# Fitting a minibinder to the ribonuclease P protein

A protein surface that mixes nonpolar and charged groups sets a binder two tasks: it must cover the hydrocarbon without denying the polar atoms their partners. The site considered here, on the protein component of ribonuclease P from Bacteroidota, places leucine, isoleucine and proline among lysines, serines and a glutamate. All structures and binding changes below are computed by structure prediction, not measured.

Target sequence: MRETLPKSEILRSKNTIDLLFKSGTALEEKPIKLLYLLFENTTGIEVGFTVPKKCFKKAHQRNLLRRRMKESFRKNKKHILPHLLSKNIQLKIFFIYTSSQTTDYKTIEHKIIVLLQRLIKVV

Starting minibinder, 68 residues: HESEEERDARAFERVRRLIERYVEADGDLDEEYIEQIMRAVRKRFGGRVSERRFRRLRRRLEEILARQ

Modelled complex:
């Protein structure tokens, strides 16, 4: 199976994830919450996706929703890069599913599009 | 002692590699997107690196587009 995002885009640092939850700025479009950190004088994007165990007990349900969020981001991330390049900024982003009800792909994609539009306006 | 020119060249090279990786992985490149990328890079690096670097980057992006 092909990797859907480049390795350089995947948020993996435990310390960065902890910082996002401690100090990140939040945007919400239920059932999805976006946390982000902004860094100046460097360019890049790292993104992570989570579905908490408290929302879904079964791993296959969590994996399904996580994959939907990831695919939605991948399809709709195109214009983020020119913005980051122009501003010379790095974003570290974490998408969190916040509902105990599943949501279809079209709804997840719409919410992620809105969250990304709001993010670009404020960074 | 490293010059500001050498630092800028290294920064440009890092950004060029980032751009190429993202664009190749995305597979959704078009002429308008190339223009957006070039505008952003020129805004940040114009007057700080040689014009040849911008021409090489644009040519590379056009080559990637042609393979889609």
């Amino acid at each position: 199976m092909r990797e859907t995002l480049p390795k350089s885009e995947i948020l993996r640092s435990k310390n960065t994830i902890d910082l996002l939850f401690k100090s990140g700025t939040a945007l919400e479009e239920k059932p999805i919450k976006l946390l982000y950190l902004l860094f100046e004088n460097t360019t890049g994007i790292e993104v992570g996706f989570t579905v908490p165990k408290k929302c879904f007990k079964k791993a296959h349900q969590r994996n399904l929703l996580r994959r939907r969020m990831k695919e939605s981001f991948r399809k709709n991330k195109k214009h983020i890069l020119p913005h980051l390049l122009s501003k010379n900024i790095q974003l570290k982003i974490f998408f969190i599913y916040t509902s105990s009800q599943t949501t279809d792909y079209k709804t997840i994609e719409h919410k992620i599009i809105v969250l990304l539009q709001r993010l670009i306006k404020v960074v | 002692h490293e010059s500001e020119e050498e630092r800028d060249a290294r920064a440009f090279e890092r950004v060029r590699r980032l751009i190429e990786r993202y664009v190749e992985a995305d597979g959704d490149l078009d002429e308008e997107y190339i223009e957006q990328i070039m505008r952003a890079v020129r805004k940040r690096f114009g007057g700080r690196v040689s014009e040849r670097r911008f021409r090489r980057l644009r040519r590379r992006l056009e080559e990637i587009l042609a393979r889609q």

From helix 1 of the binder, Leu18 rests on target Thr43, Ile19 on Leu85, Ala25 on Pro6, and Tyr22 on Glu9, Ile45 and Leu81. Binder Asp30, in a loop, pairs with target Lys78, and helix 2 runs along the target from Lys78 to Asn88. Mutations always refer to the binder, and each design is built from and compared with the best design so far.

## Design 1

Combining Gln36His, Ile37Trp and Ala40Val lowers predicted affinity. All three lie in helix 2 near target Pro82, and the original Gln36 also hydrogen-bonds to target His79. Larger side chains at 37 and 40 may crowd the target helix, but the complex cannot be modelled reliably enough to tell.

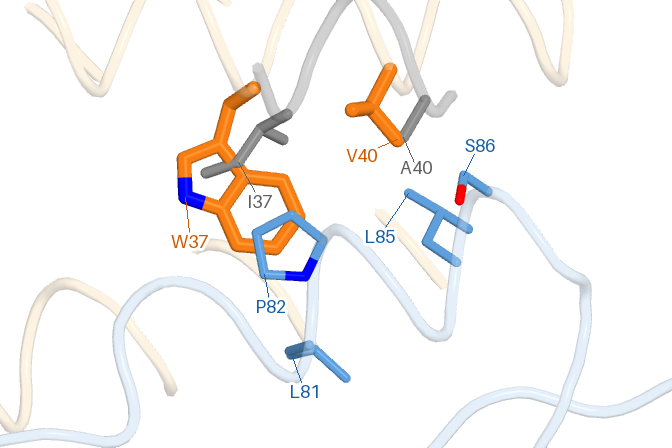
Ala40Val and Ile37Trp near target Leu81, Pro82, Leu85 and Ser86, with old side chains gray, new ones orange and target residues blue. Each close-up shows one of several predicted models, with close polar atoms joined by dashes; the description keeps to bonds found in a majority of the models.

## Design 2

The Tyr22Met, Arg44Gln variant is predicted to behave as a compromised binder. Methionine lacks the ring that lies against target Ile45 and Leu81, and glutamine shortens a side chain that hydrogen-bonds to target Thr43 and Asn88. No dependable binding arrangement emerges, so the new contacts are unknown.

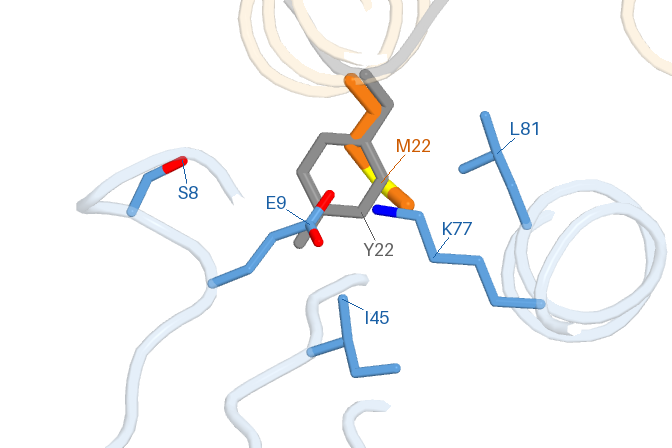
Tyr22Met beside target Glu9, Ile45, Lys77 and Leu81.

## Design 3

The Tyr22Met, Arg44Lys variant shows much poorer predicted binding. Its placement is again uncertain. Lysine preserves the positive charge at binder position 44, so that charge is not enough to sustain a design carrying Met22.

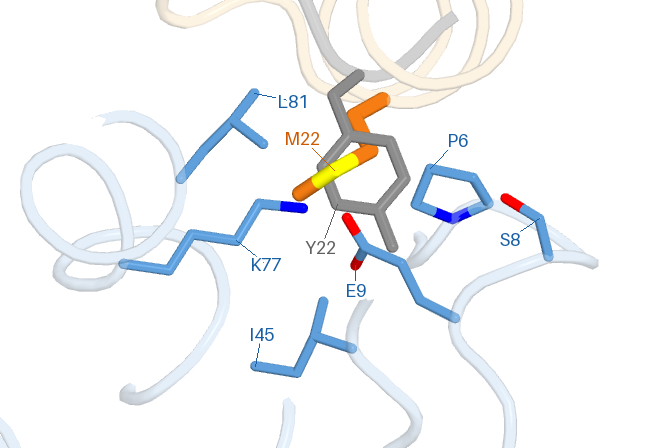
Tyr22Met among target Pro6, Glu9, Ile45, Lys77 and Leu81.

## Design 4

Introduced into the starting design, Leu18Gln and Ala40Phe produce a large predicted loss in binding. One puts a polar amide against target Thr43; the other puts a ring where a methyl group meets target Pro82, Leu85 and Ser86. Either could be harmful, and the model is too uncertain to separate them.

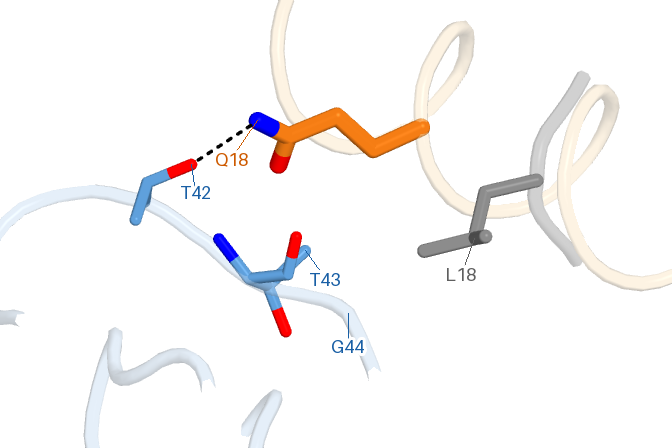
Leu18Gln next to target Thr42, Thr43 and Gly44.

## Design 5

With Gln36Leu and Arg44Trp, predicted affinity falls. Both replace polar helix 2 residues, which hydrogen-bond to target His79, Thr43 and Asn88, with largely nonpolar ones. These polar partners may be poorly served by hydrocarbon, although no trustworthy structure supports the inference.

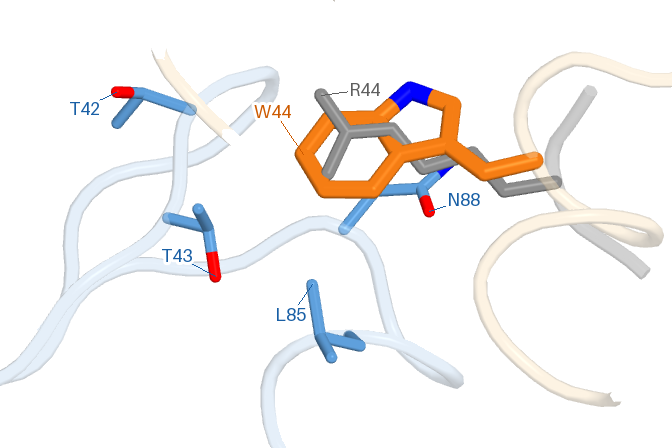
Arg44Trp near target Thr43, Leu85 and Asn88.

## Design 6

The variant bearing Asp30Asn, Ile37Thr and Val41Ile is expected to be a weaker binder. Asparagine removes the charge that pairs with target Lys78, while the other mutations alter residues that only graze target Leu85. The binder's position is unresolved, and the starting design remains the best design so far.

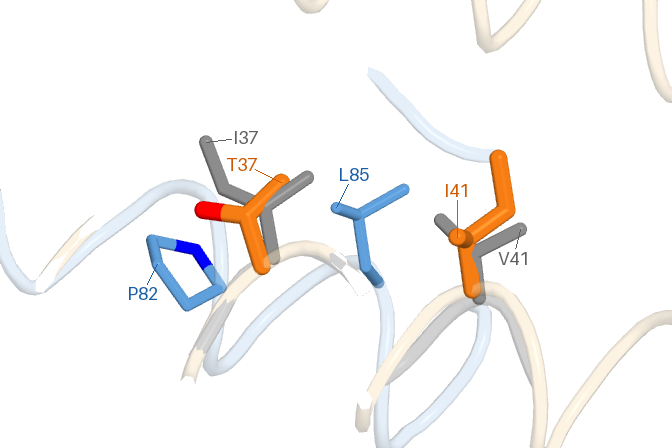
Ile37Thr and Val41Ile opposite target Pro82 and Leu85.

## Design 7

The Leu18Phe, Arg39Ala, Lys43Glu variant shows much better predicted binding. Where leucine reaches only target Thr43, the phenylalanine ring also covers Gly44, Ile45, Leu81 and Leu84. Binder Glu43 hydrogen-bonds to target Ser86, which lysine merely brushes, and position 39 has no persistent contact either way. Binder Ile19 and Ile37 now meet target Leu81 too.

Wider nonpolar burial is a plausible cause, as is the removal of positive charge near a lysine-rich target. No mutation is isolated, and all three are carried forward.

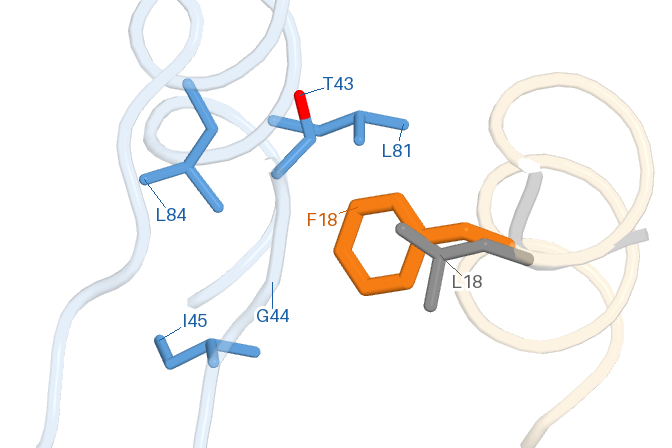
Leu18Phe against target Thr43, Gly44, Ile45, Leu81 and Leu84.

## Design 8

Added to design 7, Asp8Asn and Ala25Glu produce a predicted gain in binding. Binder Glu25 keeps alanine's contact with target Pro6 and adds hydrogen bonds to the backbone of Lys7 and Ser8 and to the Ser8 side chain. A carboxylate suits the start of a helix, where backbone NH groups lack partners.

Binder Tyr22 also gains hydrogen bonds to target Glu9 and Lys77, while Phe18 loses touch with Ile45 and Leu84. Position 8 of the binder stays off the interface, making Glu25 the likelier contributor. Both mutations are kept.

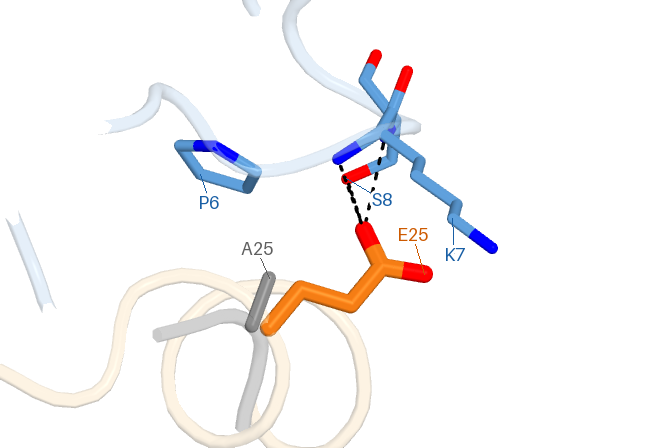
Ala25Glu at target Pro6, Lys7 and Ser8, with the old binder superimposed on the new pose.

## Design 9

Tyr22Val with Ala40Gly sharply reduces predicted affinity. Valine has neither the reach of tyrosine toward target Pro6, Ile45 and Leu81 nor its hydroxyl for Glu9 and Lys77. Glycine removes a methyl group facing target Pro82, Leu85 and Ser86. The resulting complex is too uncertain to inspect.

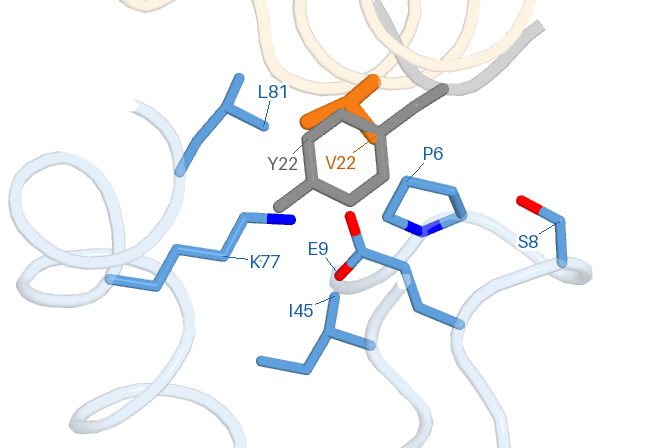
Tyr22Val amid target Pro6, Glu9, Ile45, Lys77 and Leu81.

## Design 10

The Ala40Gly, Arg44Gln variant is predicted to behave as an improved binder. Gly40 makes only glancing contact with the target, and neighboring Val41 now settles on target Leu85. Binder Gln44 still lies against target Asn88 but hydrogen-bonds to the Leu85 backbone instead. Binder Glu43 trades its hydrogen bond with target Ser86 for simple packing.

Smaller side chains may let helix 2 sit more snugly. Both mutations are carried forward; since each appears earlier in a losing design, suspicion there shifts toward the accompanying replacement of Tyr22.

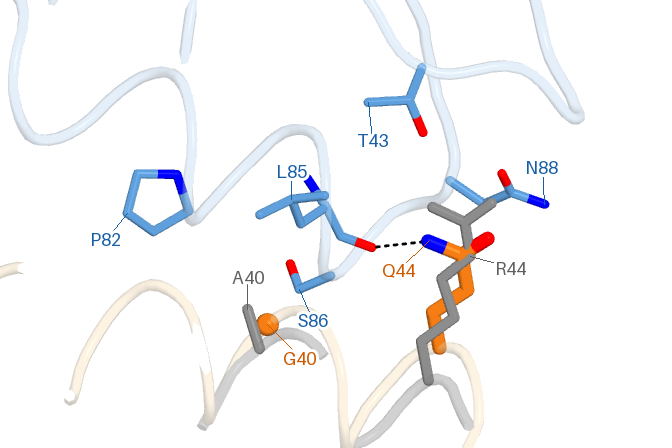
Arg44Gln and Ala40Gly along target Pro82, Leu85, Ser86 and Asn88.

## Design 11

The Tyr22Ser, Glu24Arg variant shows poorer predicted binding than design 10. Serine preserves hydrogen bonds to target Glu9 and Lys77 but gives up the ring's packing, and binder Glu25 loses its bonds to target Lys7 and Ser8. Position 24 makes no lasting contact. The ring may help hold helix 1 where Glu25 can reach its partners.

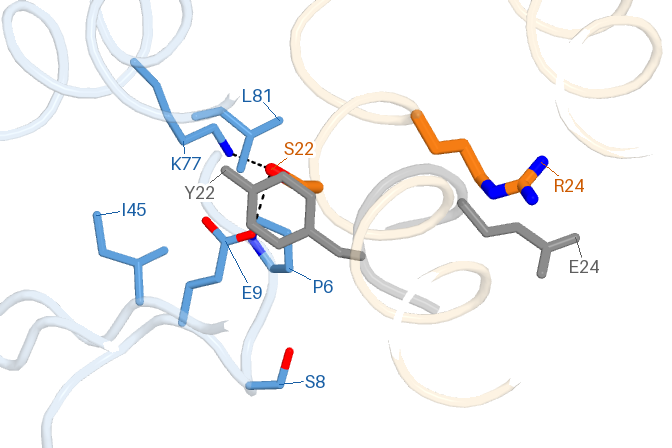
Tyr22Ser and Glu24Arg, with target Pro6, Ser8, Glu9, Ile45 and Lys77.

## Design 12

Introduced into design 10, Tyr22Ser and Glu25Ala produce no net change in predicted binding. Ser22 again bonds to target Glu9 and Lys77, while Ala25 only touches Pro6. Elsewhere, binder Phe18 reaches target Ile45, Ile37 meets Leu85, and the Asp26 backbone bonds to Arg74.

These contacts may compensate, and alanine perhaps avoids leaving a carboxylate unpaired. The tyrosine is evidently dispensable in this setting, but design 10 stays in place.

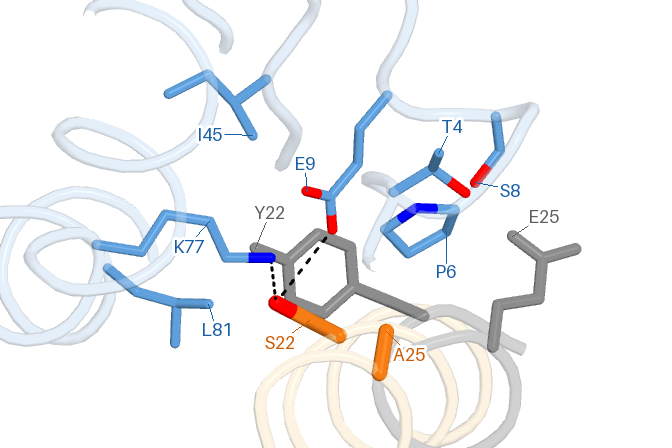
Tyr22Ser and Glu25Ala near target Pro6, Ser8, Glu9, Ile45 and Lys77.

## Design 13

Gln36His with Glu43Lys leaves predicted affinity about level. Binder position 36 still rests on target Pro82, and position 43 on Ser86. Tolerance of a charge reversal suggests that Glu43 is not essential here. Neither mutation is adopted.

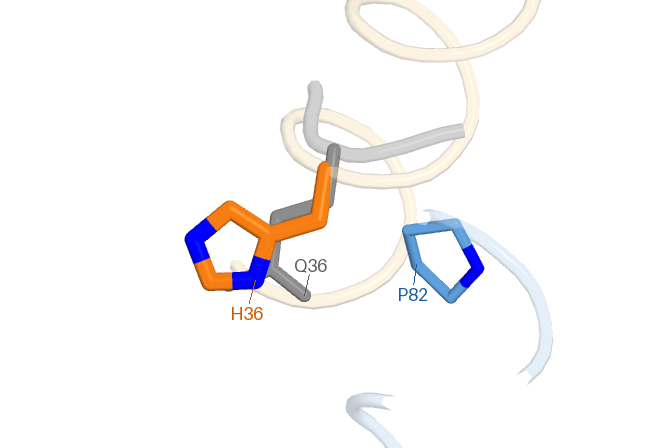
Gln36His beside target Pro82.

## Design 14

The Glu5Arg, Tyr22Ser variant is modelled as a compromised binder. Binder position 5 lies away from the interface. Ser22 retains polar contacts with target Glu9 and Lys77, but the ring's packing disappears, and binder Glu25 lets go of target Pro6 and the Lys7 and Ser8 backbone, much as in design 11.

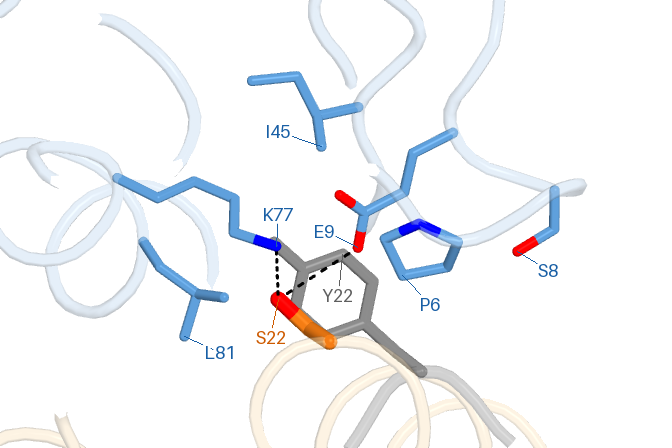
Tyr22Ser facing target Pro6, Ser8, Glu9, Ile45 and Lys77.

## Design 15

The Tyr22Ser, Ser50Pro variant shows weaker predicted binding. Position 50, in a binder loop, has no stable target contact. Once more Ser22 keeps its hydrogen bonds while Glu25 loses those to target Lys7 and Ser8. The same pattern with three different companion mutations suggests that Glu25 depends on Tyr22.

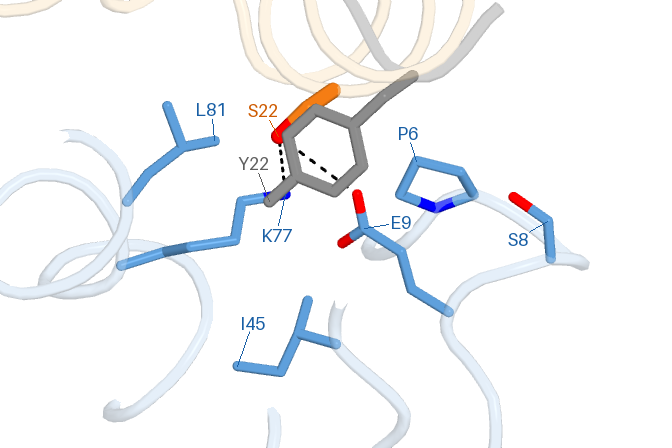
Tyr22Ser with target Ser8, Glu9, Ile45, Lys77 and Leu81.

## Design 16

Together, Glu25Ala, Gln36Glu and Gln44Asn produce a large predicted loss in binding. Ala25 forfeits the bonds to target Lys7 and Ser8, though its backbone finds Arg2. The shorter Asn44 bonds to target Asn88 in place of the Leu85 backbone, and Glu36 gains a bond to His79. Binder Tyr22 and Asp26 both leave target Pro6.

Loosening both ends of the interface may explain the loss. Ala25 is tolerated in design 12, so it cannot simply take the blame.

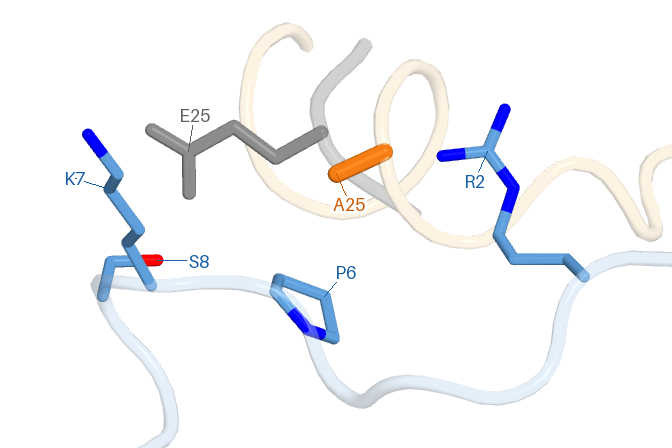
Glu25Ala near target Arg2, Pro6, Lys7 and Ser8.

## Design 17

Combining Ile37Leu, Val41Phe and Gln44His decreases predicted affinity. Leu37 presses more firmly on target Leu81 and Leu85, and Phe41 keeps valine's Leu85 contact. However, His44 exchanges the Leu85 backbone bond for one to target Asn88, binder Phe18 leaves target Thr43, and Tyr22 leaves Ile45. Added bulk on helix 2 may displace helix 1.

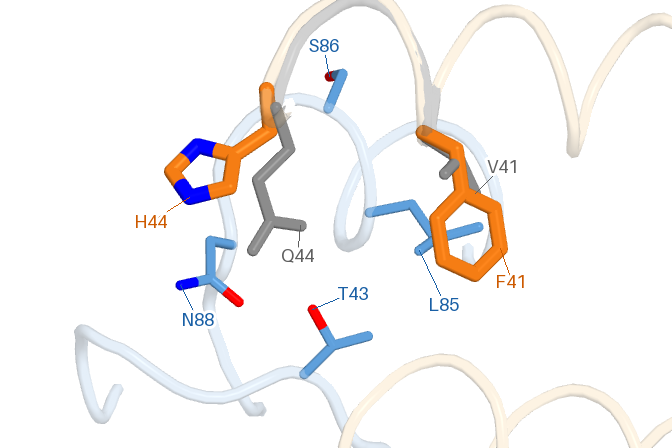
Gln44His and Val41Phe by target Thr43, Leu85, Ser86 and Asn88.

## Design 18

The Phe18Trp, Glu25Arg variant is predicted to be a severely compromised binder. Tryptophan extends beyond target Thr43 and Gly44 to Ile45 and Leu81. Arginine still touches target Pro6, but cannot accept hydrogen bonds from backbone NH groups and brings positive charge near Lys7. Binder Tyr22 and Asp26 also lose Pro6. Arg25 is the more obvious suspect, although Trp18 is never tested alone.

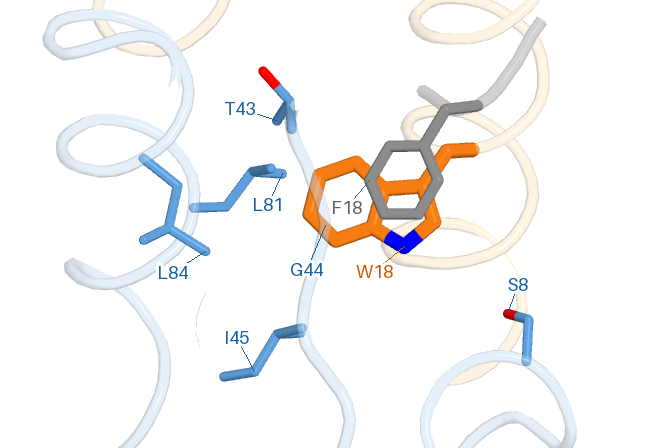
Phe18Trp with target Thr43, Gly44, Ile45 and Leu81.

## Design 19

The Asp26Phe, Gly40Ile variant shows poorer predicted binding. Phe26 lies against target Lys77 and Lys78 but sacrifices aspartate's salt bridge to Lys77. Ile40 fills the space beside target Pro82, Leu85 and Ser86. The binder shifts, and Tyr22 loses its bond to target Glu9 and exchanges its Lys77 bond for one to that residue's backbone. The added packing apparently fails to repay the disrupted polar contacts.

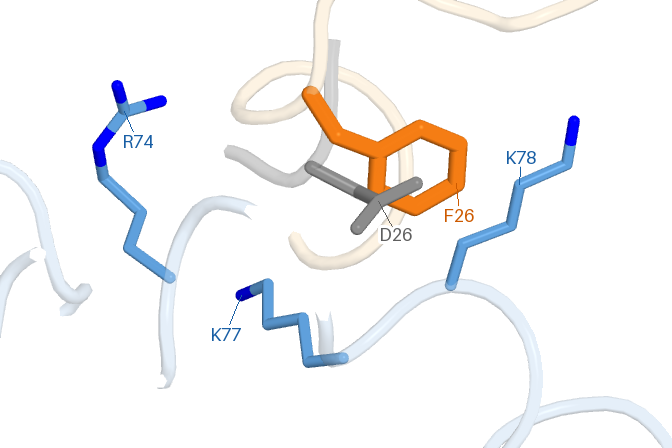
Asp26Phe near target Arg74, Lys77 and Lys78, with the old binder superimposed on the new pose.

## What the target asks of a binder

Design 10 is the best overall, with a confidently modelled interface and far better predicted binding than the start. It carries Asp8Asn, Leu18Phe, Ala25Glu, Arg39Ala, Ala40Gly, Lys43Glu and Arg44Gln.

Final sequence: HESEEERNARAFERVRRFIERYVEEDGDLDEEYIEQIMAGVREQFGGRVSERRFRRLRRRLEEILARQ

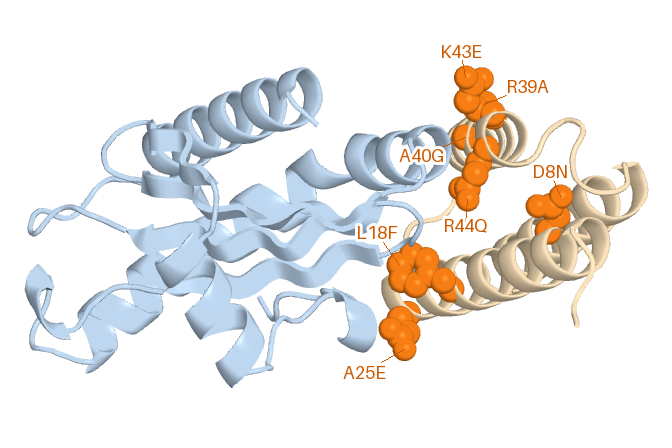
The final complex, with the target pale blue, the binder pale orange and side chains that differ from the start as orange spheres.

On helix 1, the predictions favor phenylalanine at 18, against target Thr43 and Gly44, and tyrosine at 22, covering Pro6, Ile45 and Leu81 while bonding to Glu9 and Lys77. Glutamate at 25 complements target Lys7 and Ser8, apparently only with the tyrosine in place; serine at 22 with alanine at 25 is a comparable alternative. Binder aspartates at 26, 28 and 30 pair with target Lys77 and Lys78.

Along the target's Pro82 and Leu85, the predictions favor modest nonpolar contact from binder Ile19, Tyr33 and Val41, very little bulk at 40, and a glutamine at 44 that reaches the Leu85 backbone. Positions 36 and 43 tolerate some variation.

The changes to avoid appear to be larger side chains at binder positions 37, 40 and 41, loss of the acids facing the lysines, positive charge at 25, and removal of the Tyr22 ring while Glu25 remains. Because every design combines mutations, these preferences are inferences from the predictions.